# Edits to a minibinder against an Rrf2 family regulator

The surface covered by the binder was mostly helical, with leucines, methionines and aromatic residues lying among charged side chains. It belonged to an Rrf2 family transcriptional regulator from an unclassified Spirochaetota organism, possibly a single domain of that protein. Nothing was made or tested in the laboratory: all structures and binding effects are predictions.

Target sequence: MKMPTKLRYGLRFMANIAEYYGRNELISISHIAEEEQISNKYLEQIISSFVKAGFIKGNRGKGGGYKLIKDPKKISIYDISSALGEDMTFVPCVRGVKNCYRKAKKRCAVGDFWHEMSDQVVDLMKNRSLNDLLVKN

Starting binder, 75 residues: SALALEKLDDETLEVLWIVEYFAEHIPPGDDGALFAAMAAAGVSTLDEFMRHLKREARRWVRRFRREQRRRRHHH

Folding the sequences together gives this model.
């Protein structure tokens, strides 16, 4: 199974840091990068997105790191994808984006089909949380 | 790491399979690819198509679990 690269690495990062949720410790970028085999450069992009989304918080300086600050039961797969800028709508115009590939001036029957399909996939993603990725012991 | 596919529950694997299906086979806005996939599945509505994909995802997960068990027996 193959999924969008950014989402795959984002899920791996978030699942890793979520193992430490509730502990009073910060997890270093280099630790996660080595453990998950993600390049430091790519991991920094992912971390920036999740800090902006309010999922993780960093501490500056030597010995710094990051921790999960939002309950993993309250972070869906959709929330992670959305924070990374992965557009899970399947046509630009489903969300009213200006880049309608059909150049339609208003909603059209083809856009309505894509809208319904996008909503179903989004709903599936919203019903699975970061906590579900940790799978029971 | 915590995100080994073998450790994810079946429902999560099904969702990820469906997301990957669209990424691989139905590029955003490709109406021709969508219609061709629906025709190949023998369906004519989006509800039928989504039910078809959910069934295919469940079949994939069952094969994945069988292969996972077989590998553990050989290792």

The binder's second helix ran from the target's N-terminus across target Val121, Leu124 and Arg128. Its third and fourth helices covered target Phe113 through Leu124, and its short first helix lay near target Leu11 and Arg12. Each step applied edits to the current lead, initially this starting binder, and was judged against it.

## Step 1: Ala2Asp + Leu3Glu

Ala2Asp + Leu3Glu was predicted to be neutral. In the first helix, Asp2 exchanged alanine's contact with target Ala15 for a salt bridge to target Arg8, while Ala4 settled against target Arg12. Glu3 lost leucine's packing on target Leu11, Arg12 and Leu133. Gains and losses may have cancelled, and neither edit was kept.

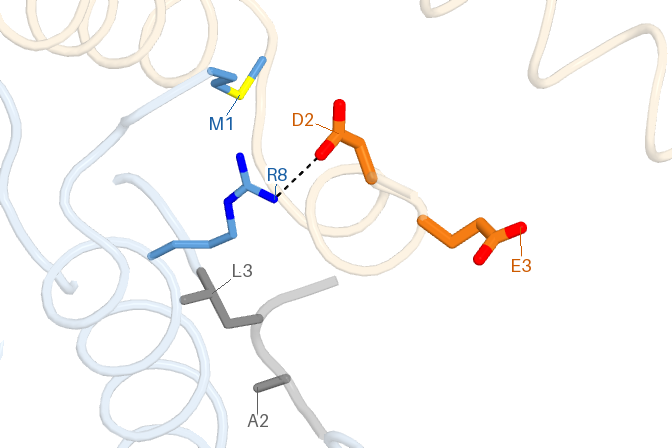
Ala2Asp + Leu3Glu near target Met1 and Arg8, with the old binder overlaid on the new pose; old side chains are gray, new ones orange and target residues blue. Each close-up shows one of several predicted models, with close polar atoms joined by dashes; only those that persist from model to model count as bonds in the text.

## Step 2: Thr12Asp + Leu46Pro

Thr12Asp + Leu46Pro scored level with the current lead, which stayed in place. In the second helix, Asp12 turned a hydrogen bond with target Arg128 into a salt bridge and touched target Leu133. In the fourth, Pro46 extended leucine's contact with target Phe113 to Glu116 and Met117, and binder Met50 reached target Val121. The contacts did not explain the lack of gain.

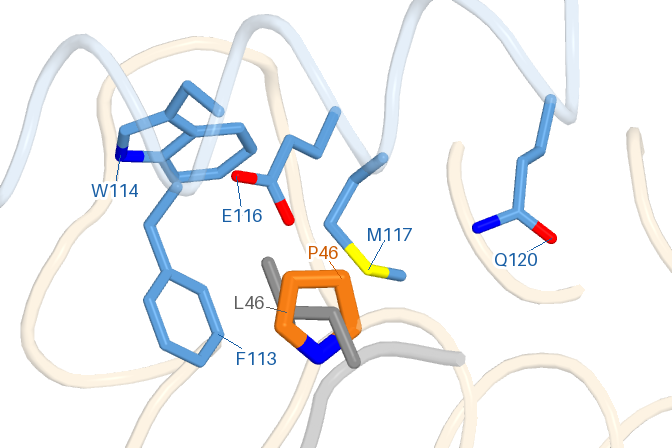
Leu46Pro beside target Phe113, Glu116 and Met117.

## Step 3: Leu3Val + Leu8Val

Predicted binding was essentially unchanged by Leu3Val + Leu8Val. Val3 rested on target Ala15 instead of Leu11, Arg12 and Leu133, while Val8, in the following loop, still met target Leu133. Smaller hydrophobic side chains seemed tolerable here, but were not adopted.

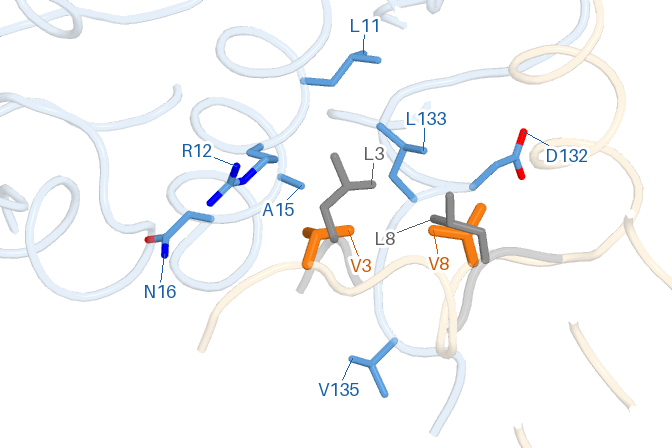
Leu3Val + Leu8Val with target Leu11, Arg12, Ala15 and Leu133.

## Step 4: Asp9Leu + Glu20Asp

Asp9Leu + Glu20Asp was predicted to be strongly deleterious and was discarded. The variant could not be placed reliably on the target. Loop residue Asp9 had formed a salt bridge with target Arg128, which leucine cannot do. Glu20, in the second helix, had lain against target Met1 through Met3 and hydrogen-bonded to the Met3 backbone, perhaps beyond aspartate's reach. Either edit could have been responsible.

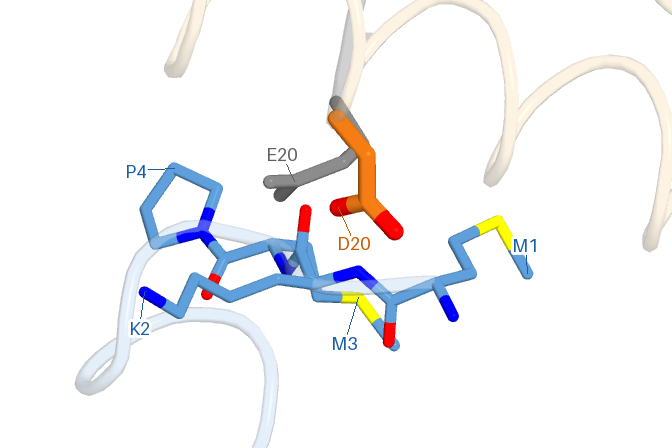
Glu20Asp near target Met1 through Pro4, with the variant overlaid on the earlier pose.

## Step 5: Pro28Val + Met50Ala

With Pro28Val + Met50Ala, the binder was far inferior by the score, and its position became uncertain. Pro28 had rested on target Phe90 from a loop, and Met50 on target Gln120 from the fourth helix. Valine may have loosened the loop, or alanine may have left a gap. Both edits were dropped.

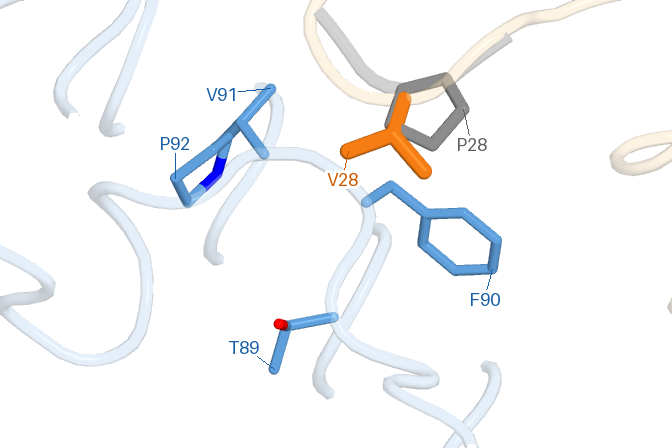
Pro28Val beside target Phe90 and Pro92, with the variant overlaid on the earlier pose.

## Step 6: Ile18Glu + Phe22Tyr

The Ile18Glu + Phe22Tyr variant was predicted to bind much more weakly and was set aside. No dependable binding arrangement emerged. In the second helix, Ile18 had contacted target Leu124, and Phe22 had sat against target Phe90, Met117 and Val121. Burying a charge or a hydroxyl among such nonpolar residues would plausibly be costly.

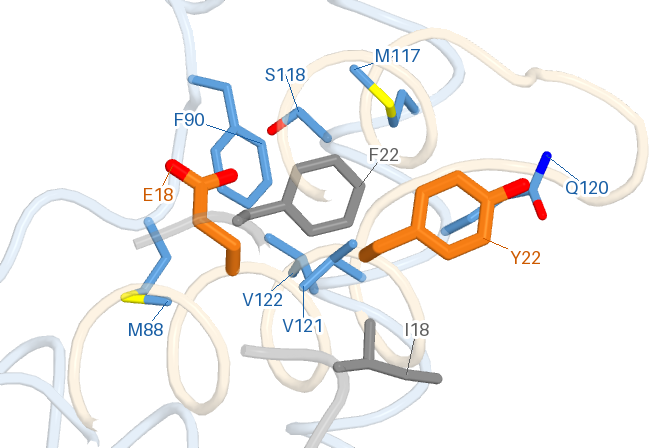
Ile18Glu + Phe22Tyr near target Phe90, Met117 and Val121, with the variant overlaid on the earlier pose.

## Step 7: Glu20Leu + Gly29Asp

Glu20Leu + Gly29Asp was inferior by the score and was not kept. Leu20 touched target Leu7 but gave up glutamate's contacts with the target's N-terminus, and binder Asp9 lost its bridge to target Arg128. Where the loop's glycine had only grazed the target, Asp29 made a backbone hydrogen bond with target Phe90 and touched Pro92. The lost polar contacts may have outweighed these additions.

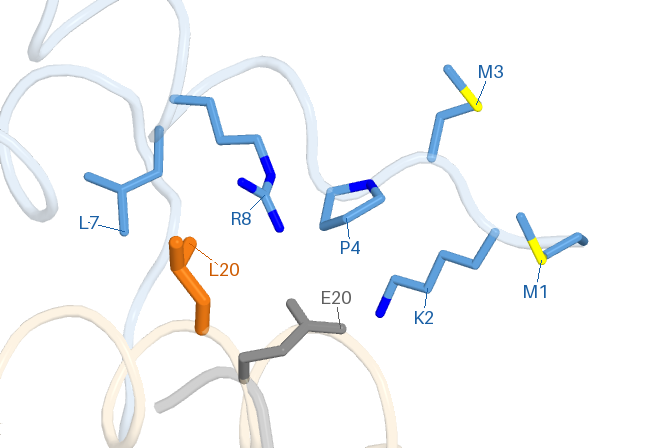
Glu20Leu with target Met3, Leu7 and Arg8.

## Step 8: Val19Gln + Phe22Met

Weaker binding was predicted for Val19Gln + Phe22Met, so the current lead stood. In the second helix, Gln19 contacted target Met88 instead of Met125. Met22 retained target Phe90 and Met117 but no longer reached Val121. A polar amide and a flexible chain probably fitted this hydrophobic patch less well than valine and an aromatic ring.

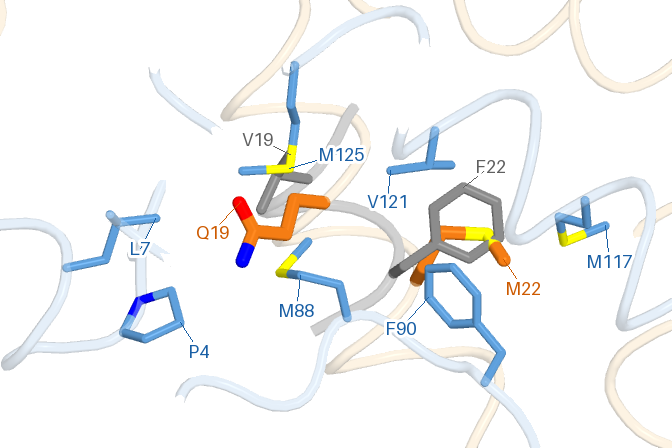
Val19Gln + Phe22Met among target Met88, Phe90, Met117, Val121 and Met125.

## Step 9: Asp9Phe + Glu20Tyr

Asp9Phe + Glu20Tyr scored far below the current lead and was rejected. Its placement was too uncertain to assign contacts. Aromatic rings replaced the acids that had engaged target Arg128 and the Met3 backbone. As in step 4, both positions changed together, so their costs could not be separated.

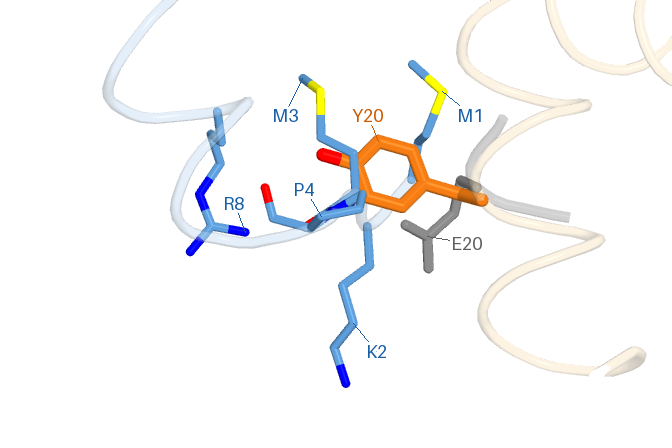
Glu20Tyr near target Met1, Met3 and Arg8, with the variant overlaid on the earlier pose.

## Step 10: Ala2Glu + Leu5Tyr

The predicted effect of Ala2Glu + Leu5Tyr was neutral, and neither was retained. Glu2 lost alanine's contact with target Ala15, while Tyr5 met target Arg8 where leucine had had no lasting partner. Binder Lys7 gained a salt bridge to target Glu36 and Ala4 reached target Arg12, but Leu3 left target Leu11 and Arg12. The first helix appeared to trade one set of contacts for another.

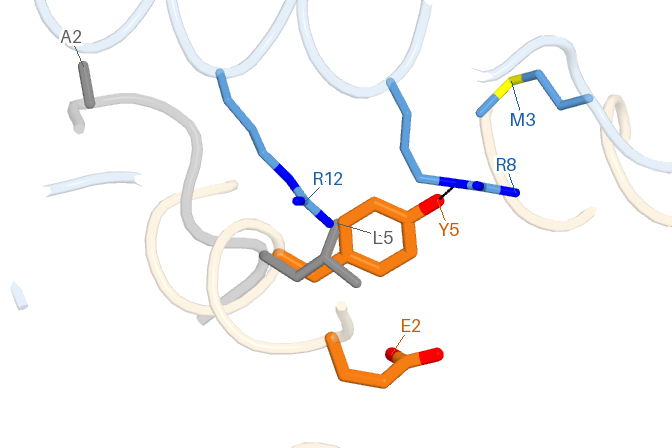
Ala2Glu + Leu5Tyr near target Met3, Arg8 and Arg12, with the old binder overlaid on the new pose.

## Step 11: Asp9Pro + Val15Leu

A large loss of predicted binding followed Asp9Pro + Val15Leu, which was discarded. No trustworthy pose remained. Proline removed the charge that had paired with target Arg128 and restricted the loop's backbone. Val15, in the second helix, had fitted against target Leu124 and Arg128, where the longer leucine may have been crowded.

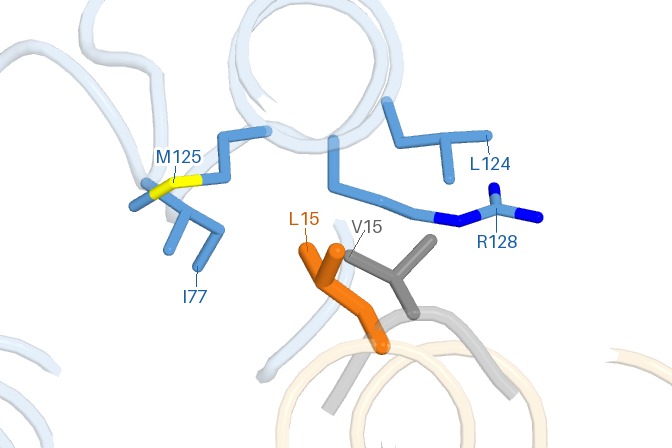
Val15Leu among target Ile77, Leu124, Met125 and Arg128.

## Step 12: Leu5Met + Ile18Arg

Leu5Met + Ile18Arg was predicted to be severely deleterious and went no further. The binder again lacked a well-defined position. Leu5 had made no persistent target contact and had accepted tyrosine in step 10, so suspicion fell on Arg18. Like glutamate in step 6, it replaced the isoleucine facing target Leu124 with a charge.

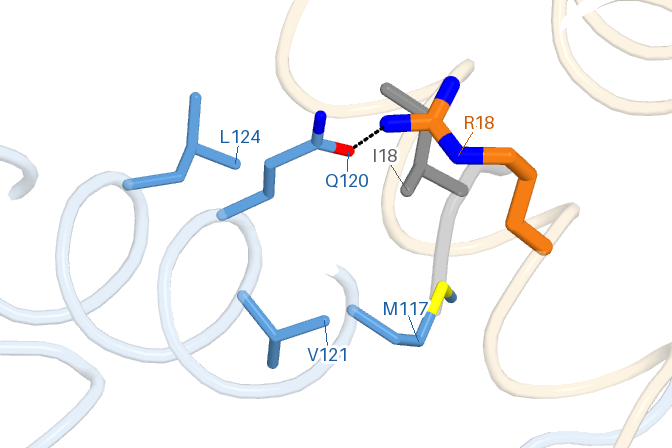
Ile18Arg near target Met117, Gln120, Val121 and Leu124.

## Step 13: Leu3Glu + Ile26Trp

The binder carrying Leu3Glu + Ile26Trp was predicted to bind more weakly and was dropped. Glu3 again lost leucine's packing on target Leu11, Arg12 and Leu133. Loop residue Trp26 contacted target Trp114 as isoleucine had, with no new partner for its extra bulk. Either tryptophan fitted poorly, or Glu3 carried a cost that Asp2 had masked in step 1.

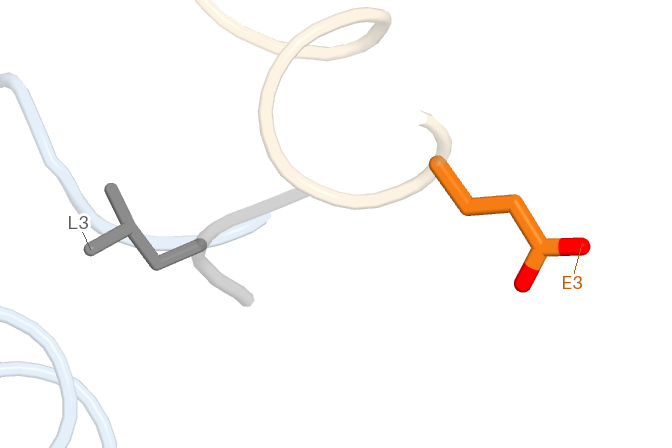
Leu3Glu with the old binder overlaid on the new pose and no target residue near enough to draw.

## Step 14: Thr12Lys + Glu20Gln

Thr12Lys + Glu20Gln proved far inferior by the score and was not adopted. The complex could not be modelled with confidence. Lysine put a positive charge where threonine had hydrogen-bonded to target Arg128, inviting repulsion. Glutamine removed the negative charge beside the target's N-terminus, which may also have mattered.

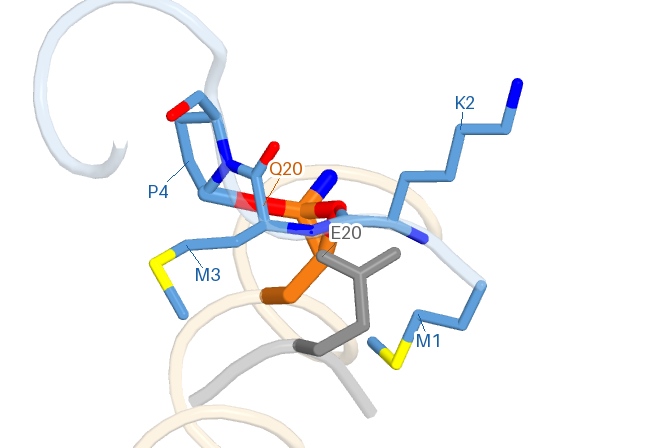
Thr12Lys's partner edit, Glu20Gln, beside target Met1 through Pro4.

## Step 15: Thr12Ser + Leu46Pro

Thr12Ser + Leu46Pro was predicted to bind more tightly and became the current lead. Ser12 only brushed target Arg128 and Leu133, without threonine's hydrogen bond. Pro46 again spread across target Phe113, Glu116 and Met117, and binder Met50 reached target Val121. Binder Phe35 also gained contact with target Val110.

This variant differed from step 2 only at position 12, so serine suited the Pro46 background better than aspartate did, despite aspartate's salt bridge. A small neutral side chain may have let the helices seat better, though proline's own contribution was not isolated.

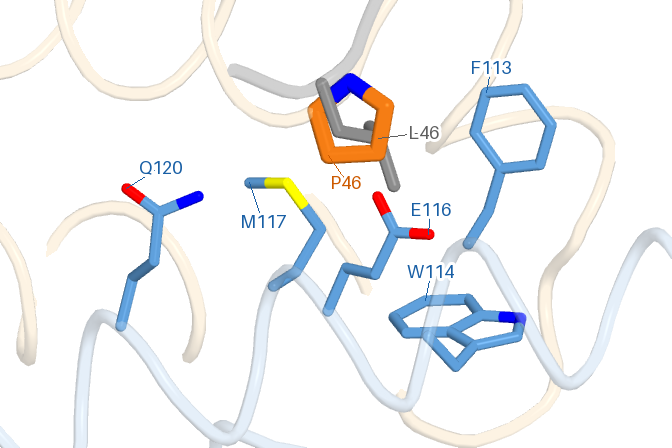
Leu46Pro with target Phe113, Trp114, Glu116, Met117 and Gln120.

## Step 16: Leu8Arg + Ala23Pro

Leu8Arg + Ala23Pro left the score about where it was, and neither edit was carried forward. Arg8 preserved leucine's packing on target Leu133 and added a hydrogen bond to its backbone. In the second helix, Pro23 lost alanine's marginal contact with target Lys2. Small shifts elsewhere went both ways: binder Ile18 met target Leu124, for example, while Pro46 left target Met117.

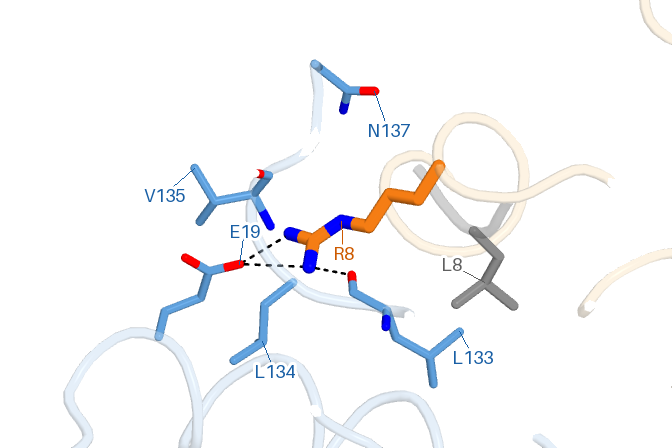
Leu8Arg near target Glu19, Leu133 and Val135.

## Step 17: Ala2Asp + Leu8Phe

Ala2Asp + Leu8Phe was predicted to be beneficial and took over as the current lead. Asp2 exchanged a contact with target Glu35 for a salt bridge to target Arg8. Phe8 covered target Leu11 and Arg12 as well as Leu133, leucine's only partner. Binder Ala4 met target Arg12, and binder Lys7 paired with target Glu36 and made a backbone hydrogen bond with Val135.

The ring plausibly filled a patch that leucine had left partly open. Asp2 had brought no net gain alongside Glu3 in step 1, but the differing backgrounds left the credit here unresolved.

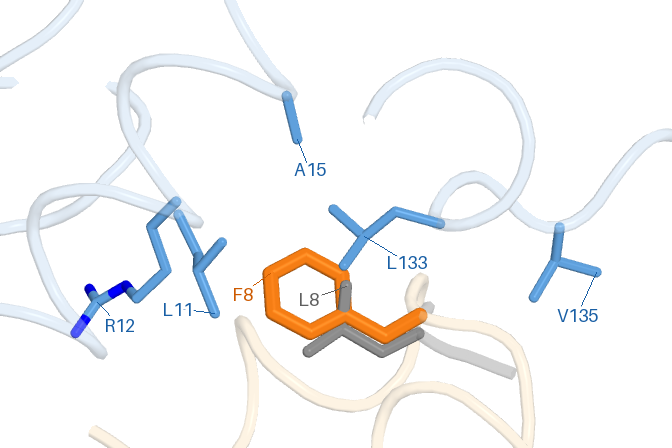
Leu8Phe against target Leu11, Arg12 and Leu133.

## Step 18: Ala4Asp + Asp31Lys

Much weaker binding was predicted for Ala4Asp + Asp31Lys, and both were discarded. Asp4 lost alanine's packing on target Arg12 and formed no salt bridge in return. In the third helix, Lys31 still touched target Trp114 but lost aspartate's hydrogen bond to it and brought a positive charge near target Arg107. Lost contacts and repulsion may both have contributed.

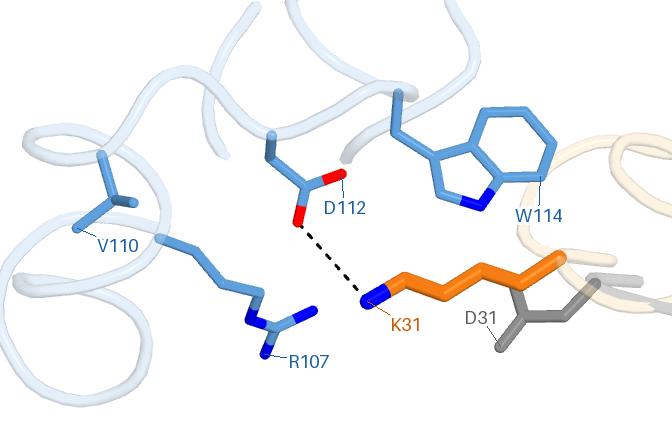
Asp31Lys near target Arg107, Val110 and Trp114.

## What the predictions favor

The best design came from step 17 and carried Ala2Asp + Leu8Phe + Thr12Ser + Leu46Pro. It was far superior to the starting binder by the score, with a confidently predicted interface.

Final binder: SDLALEKFDDESLEVLWIVEYFAEHIPPGDDGALFAAMAAAGVSTPDEFMRHLKREARRWVRRFRREQRRRRHHH

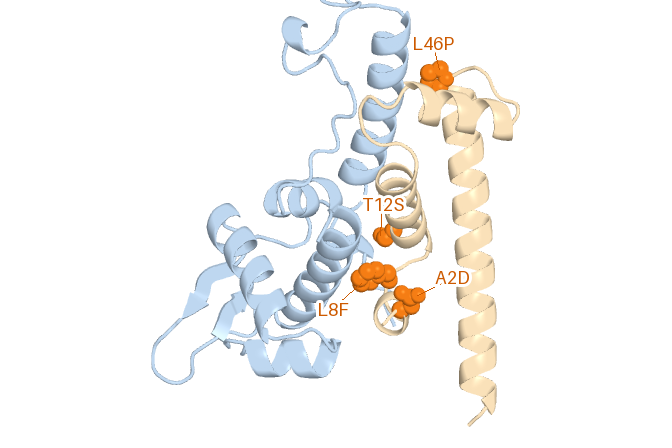
The final complex, with the target pale blue, the binder pale orange and the side chains changed from the start as orange spheres.

The predictions favored a nonpolar center, with binder Val15, Val19 and Phe22 covering target Met88, Phe90, Met117, Val121, Leu124 and Met125. Binder Ile26, Pro28, Phe35, Pro46, Phe49 and Met50 extended this packing across target Phe90 and the helix bearing Phe113 and Trp114. At the other end, they favored an aromatic ring at binder position 8 against target Leu11, Arg12 and Leu133.

Around this center, the favored side chains were mostly acidic. Binder Asp9 and Glu11 paired with target Arg128, beside a small Ser12 that hydrogen-bonded to it in the final model. Binder Asp2 and Glu20 paired with target Arg8, and binder Asp31 accepted a hydrogen bond from target Trp114.

Since every step paired two edits, the cautions remain inferences. The predictions argued against replacing binder Asp9 or Glu20, charging position 18, adding polarity at 19 or giving up Phe22. They also disfavored lysine at binder positions 12 and 31, where it would face the target's arginines.